A nanobody against a PaaI family thioesterase

The site on this PaaI family thioesterase from Alphaproteobacteria poses a problem of mixed chemistry. Across its strands and loops, arginines and acidic side chains lie among small nonpolar patches of valine, proline and alanine. A binder has to cover the nonpolar parts while accommodating charged groups that are costly to take out of water. Every structure and binding effect described here comes from computation, and none has been measured.

The target sequence is MIATALDRIPMPPVAKLLGWRVVDARPQEGWIRIVFDGKQDFCNPAGFVQGGMLSAMLDDTMGPAVFVMTEGRLFTTTITMNVNFLAPARPGPITGEATVTQLGKTIAFVEGRLTAAEGTLLATATSSIRLVEAAQALR

The starting nanobody, of 113 residues, is EVQLVESGGGVVQPGGSLRLSCVASRINFRISIFAWYRQTPGNQRDWLATIFDSGGTTYADSVKGRFTVSRDNAKNTVYLQMNSLRPEDTALYYCRDESNRYWGQGTLVTVSS

Residues are numbered sequentially along each chain, without an antibody numbering scheme. In the starting model, the binder's CDR1 and CDR2 loops meet target Met1, Arg21, Val35 and Asp37, while CDR3 reaches target Val23, Arg33, Pro93, Glu97 and Ala117. The framework also takes part, chiefly along the target loop from Arg90 to Pro93. Each step makes a substitution in the binder and is compared with the incumbent, the best design up to that point.

The first step is Asn28Asp in CDR1, and the modelled interface deteriorates sharply. Binder Asn28 only grazes target Met1, yet with aspartate in its place the nanobody cannot be positioned on the target with confidence. So faint a contact does not explain so large an effect. The new charge may disturb the loop itself, but that is conjecture.

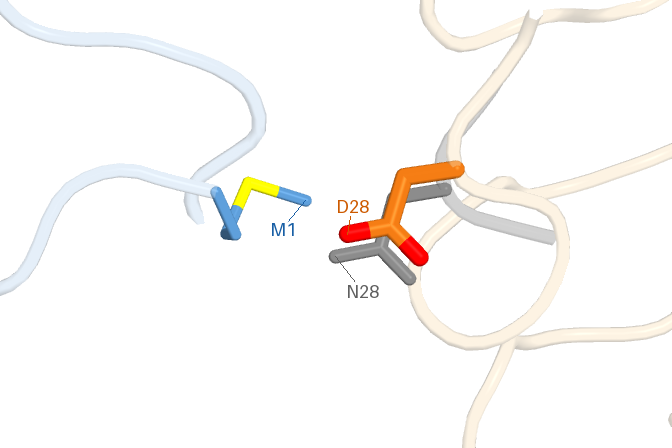
Asn28Asp near target Met1, with the old side chain in gray, the new one in orange and target residues in blue, as in all the close-ups. In every panel, a dashed line is a polar contact in that particular model; the description keeps to bonds found in a majority of the models.

Asp53Gln, in CDR2, gives a far poorer predicted binder. Binder Asp53 forms a salt bridge with Arg21, on a strand of the target, and the glutamine variant has no reliable pose. An amide can still accept hydrogen bonds from arginine but cannot balance its charge, which suggests that the charge pairing helps to anchor this loop. The starting design remains the incumbent.

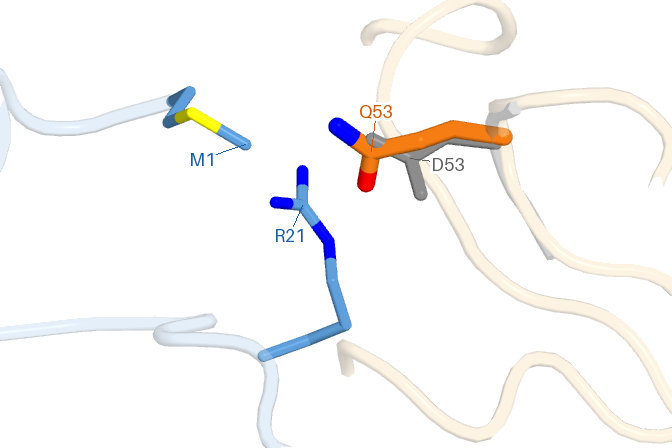
Asp53Gln with target Met1 and Arg21, the variant laid onto the earlier design's pose.

For Ser54Asp, one position along, the predicted effect is positive. Binder Ser54 has no consistent contact with the target, whereas Asp54 joins Asp53 in a salt bridge to target Arg21. Binder Phe52 now packs against that arginine as well. A guanidinium group spreads its charge over several hydrogen-bond donors and can serve more than one carboxylate, so the gain plausibly comes from surrounding it more completely. Ser54Asp is carried forward in the new incumbent.

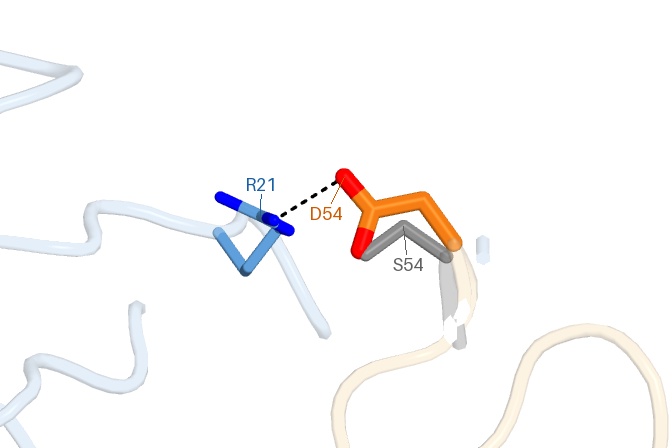
Ser54Asp with target Arg21.

With Arg101Gln in CDR3, the modelled interface is essentially unchanged. Binder Arg101 packs against target Arg33, which brings like charges close together. Glutamine keeps the packing and replaces the expected repulsion with a hydrogen bond to Arg33. That looks like better chemistry, and the contacts leave the lack of benefit unexplained, although arginine here can also pair with target Glu97, as it does in the starting model. The incumbent keeps Arg101.

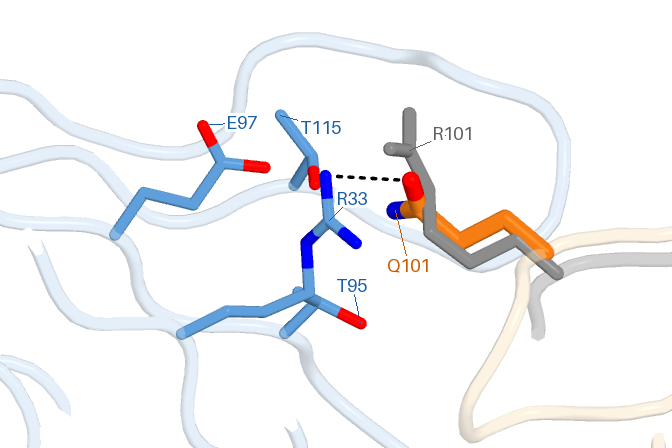
Arg101Gln among target Arg33, Thr95, Glu97 and Thr115.

Asp54Gly has a negative predicted effect. Without a side chain, binder position 54 loses its salt bridge to target Arg21 and has no dependable contact left. Framework Arg45 picks up some packing against target Glu118, but this does not make up the difference. Both serine and glycine fall short of aspartate, which supports the inference that the carboxylate is what makes this position useful.

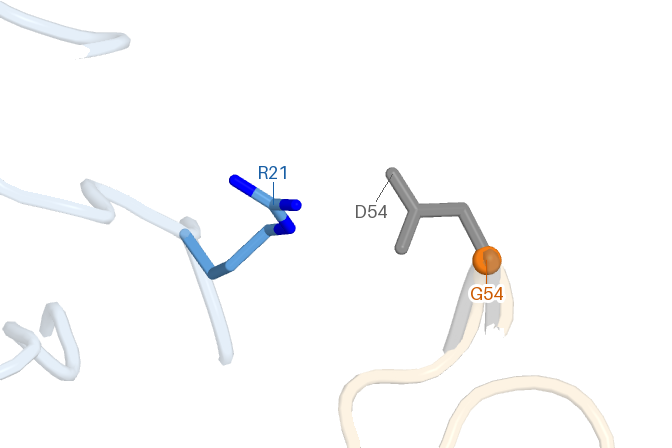
Asp54Gly with target Arg21.

Next comes Ile31Val in CDR1, whose predicted effect is neutral. Binder Ile31 rests against Met1 at the start of the target chain, and valine, shorter by one carbon, no longer holds that contact. Chain ends are often mobile, and packing against this one appears to contribute little. With nothing gained, Ile31 stays.

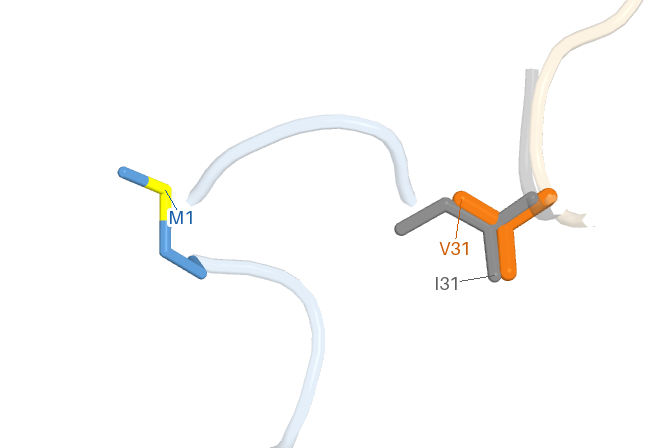
Ile31Val with target Met1.

When CDR2 takes the substitution Phe52Asp, the modelled interface deteriorates. Binder Phe52 packs against both Arg21 and Asp37 of the target. Aspartate makes a salt bridge to Arg21, but the ring's packing is gone, and binder Thr58 also loses its contact with Asp37. The new carboxylate arrives near an acidic target residue, beside an arginine that already has acidic partners. The extra salt bridge is apparently worth less than the surface the ring covered.

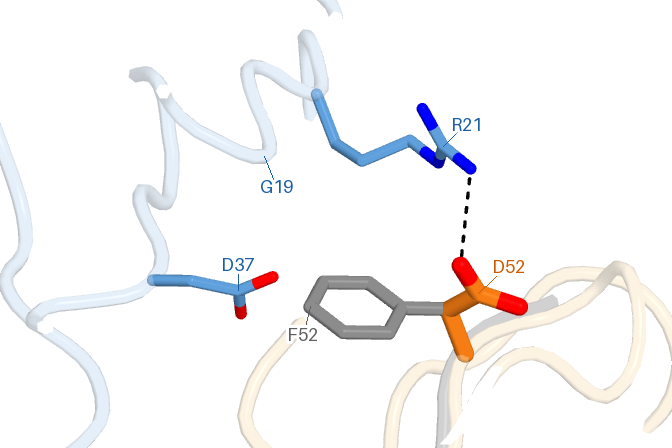
Phe52Asp with target Gly19, Arg21 and Asp37.

Ile33Trp, in CDR1, makes a much poorer predicted binder. Binder Ile33 lies against target Arg21 and Val35, where its compact branched side chain suits the nonpolar stem of the arginine and the neighboring valine. With tryptophan, the prediction settles on no trustworthy arrangement of the two proteins. The likeliest reading is that the indole ring is too large for the space over these strands.

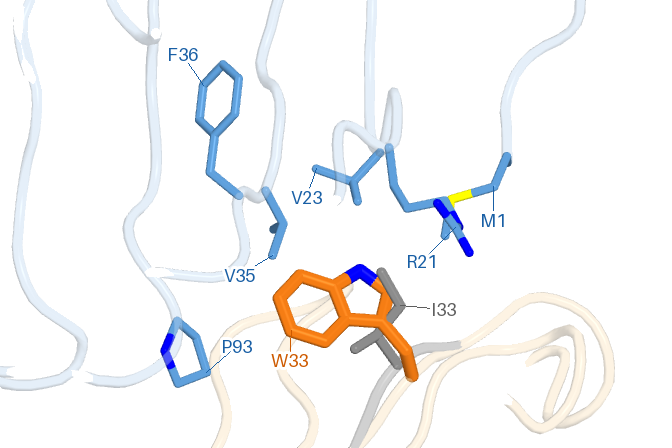
Ile33Trp with target Met1, Arg21, Val23, Val35, Phe36 and Pro93, the variant laid onto the earlier design's pose.

The predicted effect of Asp53Pro is strongly negative. In place of the salt bridge from binder Asp53, proline makes only marginal contact with target Arg21. It also restricts the backbone and may reshape the CDR2 turn, but the feature it shares with the earlier glutamine is the missing charge. Asp54 is present this time and evidently cannot stand in for its neighbor.

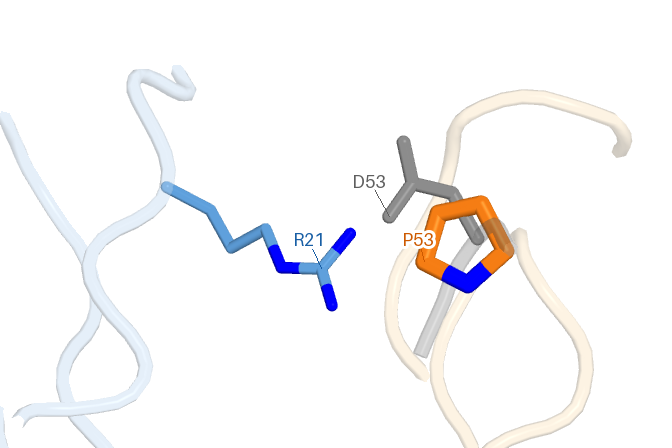
Asp53Pro with target Arg21.

Arg101Asn yields a poorer predicted binder. The packing of binder Arg101 against target Arg33 dwindles to a glancing touch with asparagine, and a new backbone hydrogen bond from binder Ser99 to Arg33 does not compensate. Asparagine carries the same amide as the tolerated glutamine on a chain one methylene shorter. The comparison suggests that reaching Arg33 matters more here than relieving the repulsion between like charges.

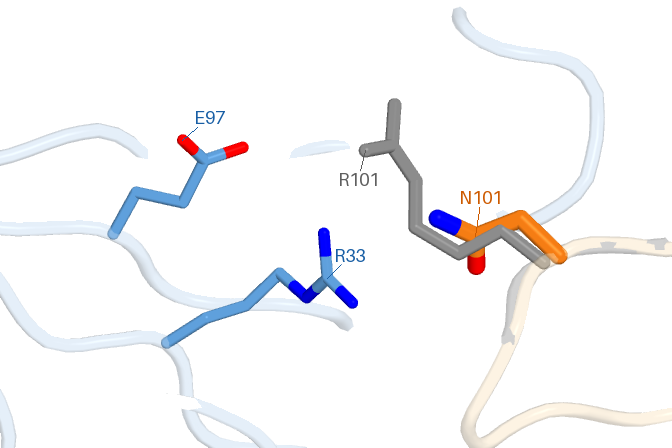
Arg101Asn with target Arg33 and Glu97.

With Arg96Leu, at the base of CDR3, the modelled interface deteriorates severely. Binder Arg96 packs against target Ala117 and donates a hydrogen bond to its backbone. Leucine might seem a natural partner for alanine, but it scarcely reaches the residue and has no side-chain donor. An exposed loop offers polar backbone atoms even where its side chains are nonpolar, and this one seems to need a long partner that can engage them.

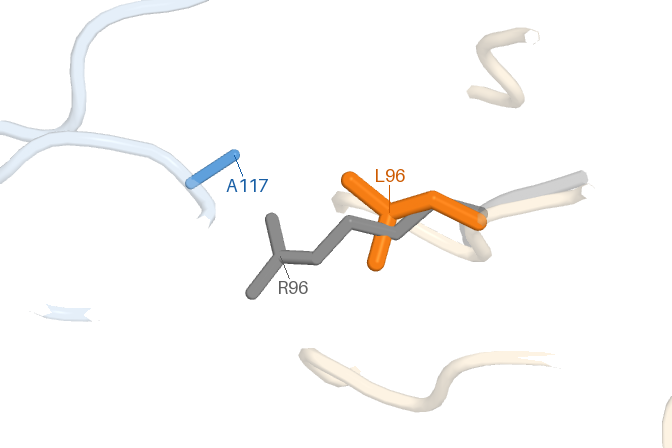
Arg96Leu with target Ala117.

Phe52Tyr adds only a hydroxyl group, and its predicted effect is negative. Tyrosine at binder position 52 still packs against target Arg21, but it loses the contact that phenylalanine has with target Asp37 and gains no hydrogen bond in exchange. The hydroxyl may force the ring to shift, which would mean that this spot has little room for even a conservative change.

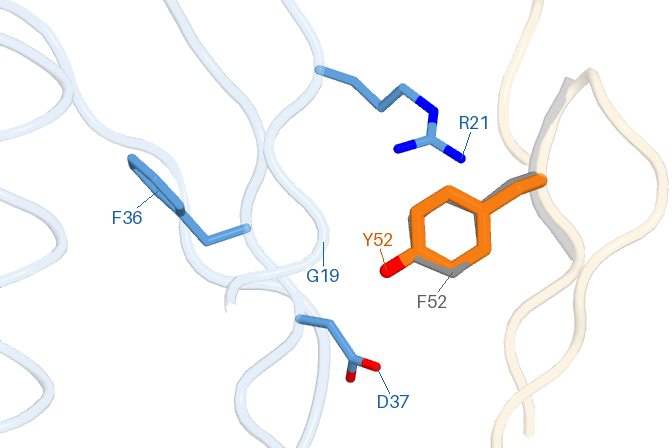
Phe52Tyr with target Gly19, Arg21, Phe36 and Asp37.

Phe52Gly removes the ring altogether, and the result is a poorer predicted binder. Glycine keeps no lasting contact with the target, giving up the packing against both Arg21 and Asp37. Aspartate, tyrosine and glycine differ widely, yet all lose the Asp37 contact. Phenylalanine probably does best because it spans the two target residues, and it remains in the incumbent.

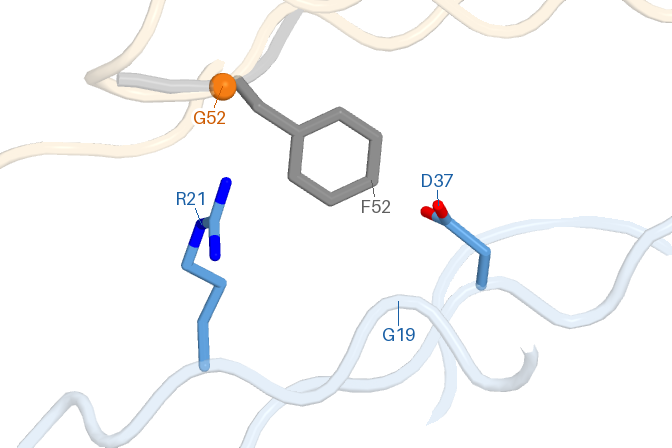
Phe52Gly with target Gly19, Arg21 and Asp37.

Further along CDR2, Thr58Phe has a large negative predicted effect. Binder Thr58 packs against target Asp37, and the phenylalanine variant cannot be placed with any certainty. A bulky nonpolar ring would be expected to crowd the carboxylate and shield it from water while offering it no hydrogen bond. Without a dependable pose, the effects of size and polarity cannot be separated.

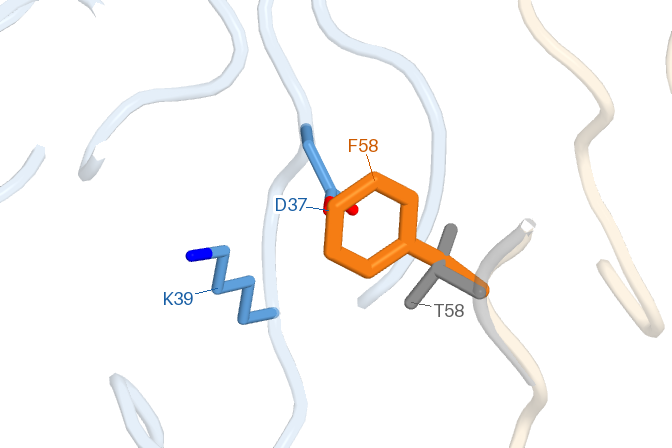
Thr58Phe with target Asp37 and Lys39, the variant laid onto the earlier design's pose.

The charge reversal Glu98Arg, in CDR3, produces a far poorer predicted binder. Binder Glu98 packs against target Pro93. The arginine variant adopts a different pose on the target, and Arg98 finds no stable partner there. The substitution puts another positive charge in a loop that already carries Arg96 and Arg101, so it may upset the loop's own conformation as well as its fit against the proline.

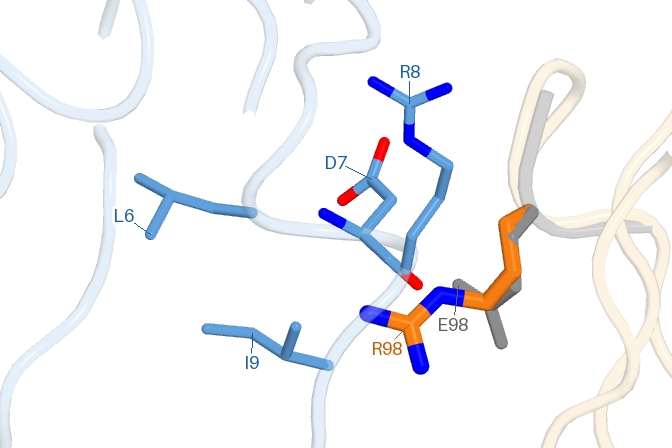
Glu98Arg with target Leu6, Asp7, Arg8 and Ile9, the old binder laid onto the new pose.

Under Glu98Leu, the modelled interface again deteriorates badly. Leucine ought to be able to pack against target Pro93 as binder Glu98 does, but no convincing pose emerges. The proline contact alone therefore does not account for the preference for glutamate. Both replacements remove a negative charge, which may help to organize CDR3, though the contacts with the target do not show this.

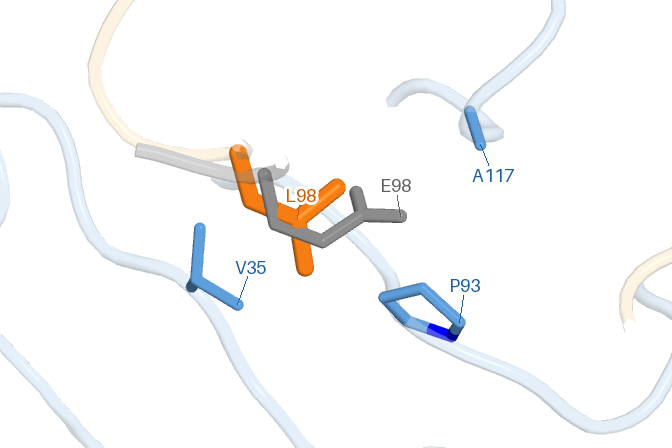
Glu98Leu with target Val35, Pro93 and Ala117.

With Thr58Ser, the modelled interface improves. Where binder Thr58 simply packs against target Asp37, serine forms a hydrogen bond with it, and framework Asp61 gains a backbone hydrogen bond to target Gln40. Threonine has a hydroxyl too, so the likely difference is that losing the methyl group lets the hydroxyl turn toward the carboxylate. A tight, polar spot would also fit the result with phenylalanine. Thr58Ser joins Ser54Asp in the new incumbent.

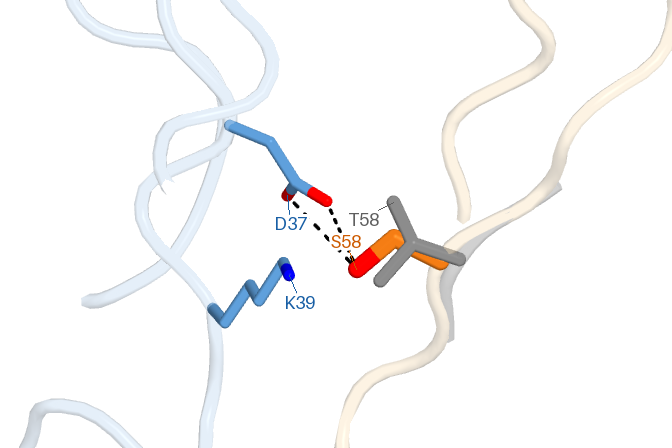
Thr58Ser with target Asp37 and Lys39.

Asp53Glu leaves the modelled interface about as good as before. Glutamate at binder position 53 preserves the salt bridge to target Arg21 and adds some packing against it, with no clear advantage. Set beside the large predicted losses with glutamine and proline, this indicates that the position needs a negative charge and is flexible about its length. Asp53 is retained.

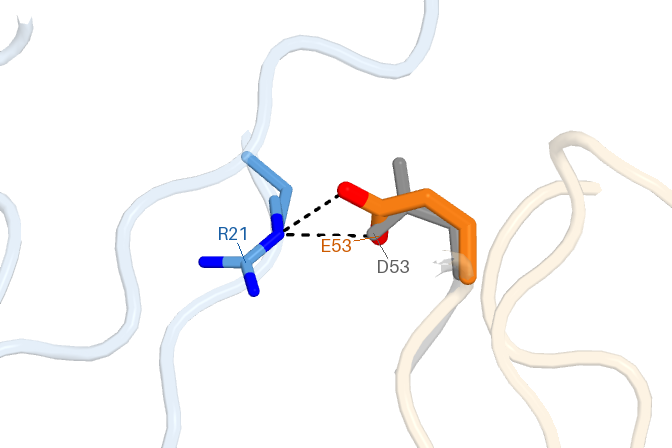
Asp53Glu with target Arg21.

The best design overall is Ser54Asp/Thr58Ser. It is a far better predicted binder than the starting nanobody, and its interface is modelled with confidence.

Its sequence is EVQLVESGGGVVQPGGSLRLSCVASRINFRISIFAWYRQTPGNQRDWLATIFDDGGTSYADSVKGRFTVSRDNAKNTVYLQMNSLRPEDTALYYCRDESNRYWGQGTLVTVSS

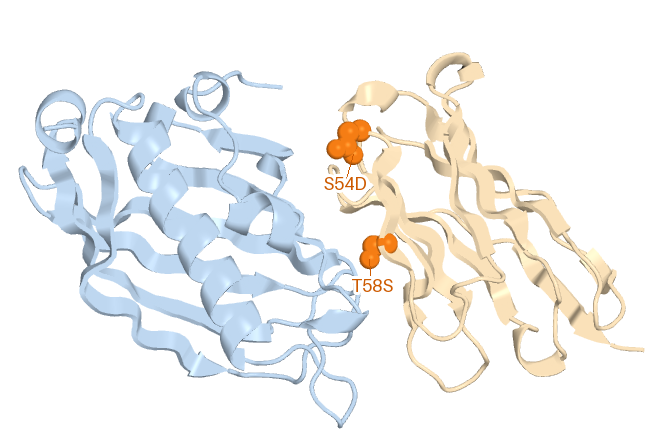
The whole final complex, with the target in pale blue, the binder in pale orange and the side chains that differ from the start as orange spheres.

For this target, the predictions favor a binder that surrounds target Arg21 with acidic side chains at positions 53 and 54, with either aspartate or glutamate at 53. They favor phenylalanine at binder position 52, spanning target Arg21 and Asp37, a small hydroxyl side chain at 58 to hydrogen bond with Asp37, and a compact hydrophobic residue such as isoleucine at 33 over target Val35. In CDR3, they favor Arg96 against the backbone of target Ala117, Glu98 against target Pro93, and a side chain at 101 long enough to reach target Arg33, whether arginine or glutamine. Binder position 31 tolerates shortening to valine.

The framework contacts persist from the starting model to the final one, although no step tests them. Binder Gln44, Arg45 and Asp46 engage target Arg90, binder Trp47 covers target Pro91 to Pro93, and binder Tyr37 and Trp103 flank target Ala117. The changes that the predictions disfavor are large aromatic rings at binder positions 33 and 58, loss of the negative charge at 53, 54 or 98, replacement of Phe52, shortening to leucine at 96 or asparagine at 101, and aspartate at 28.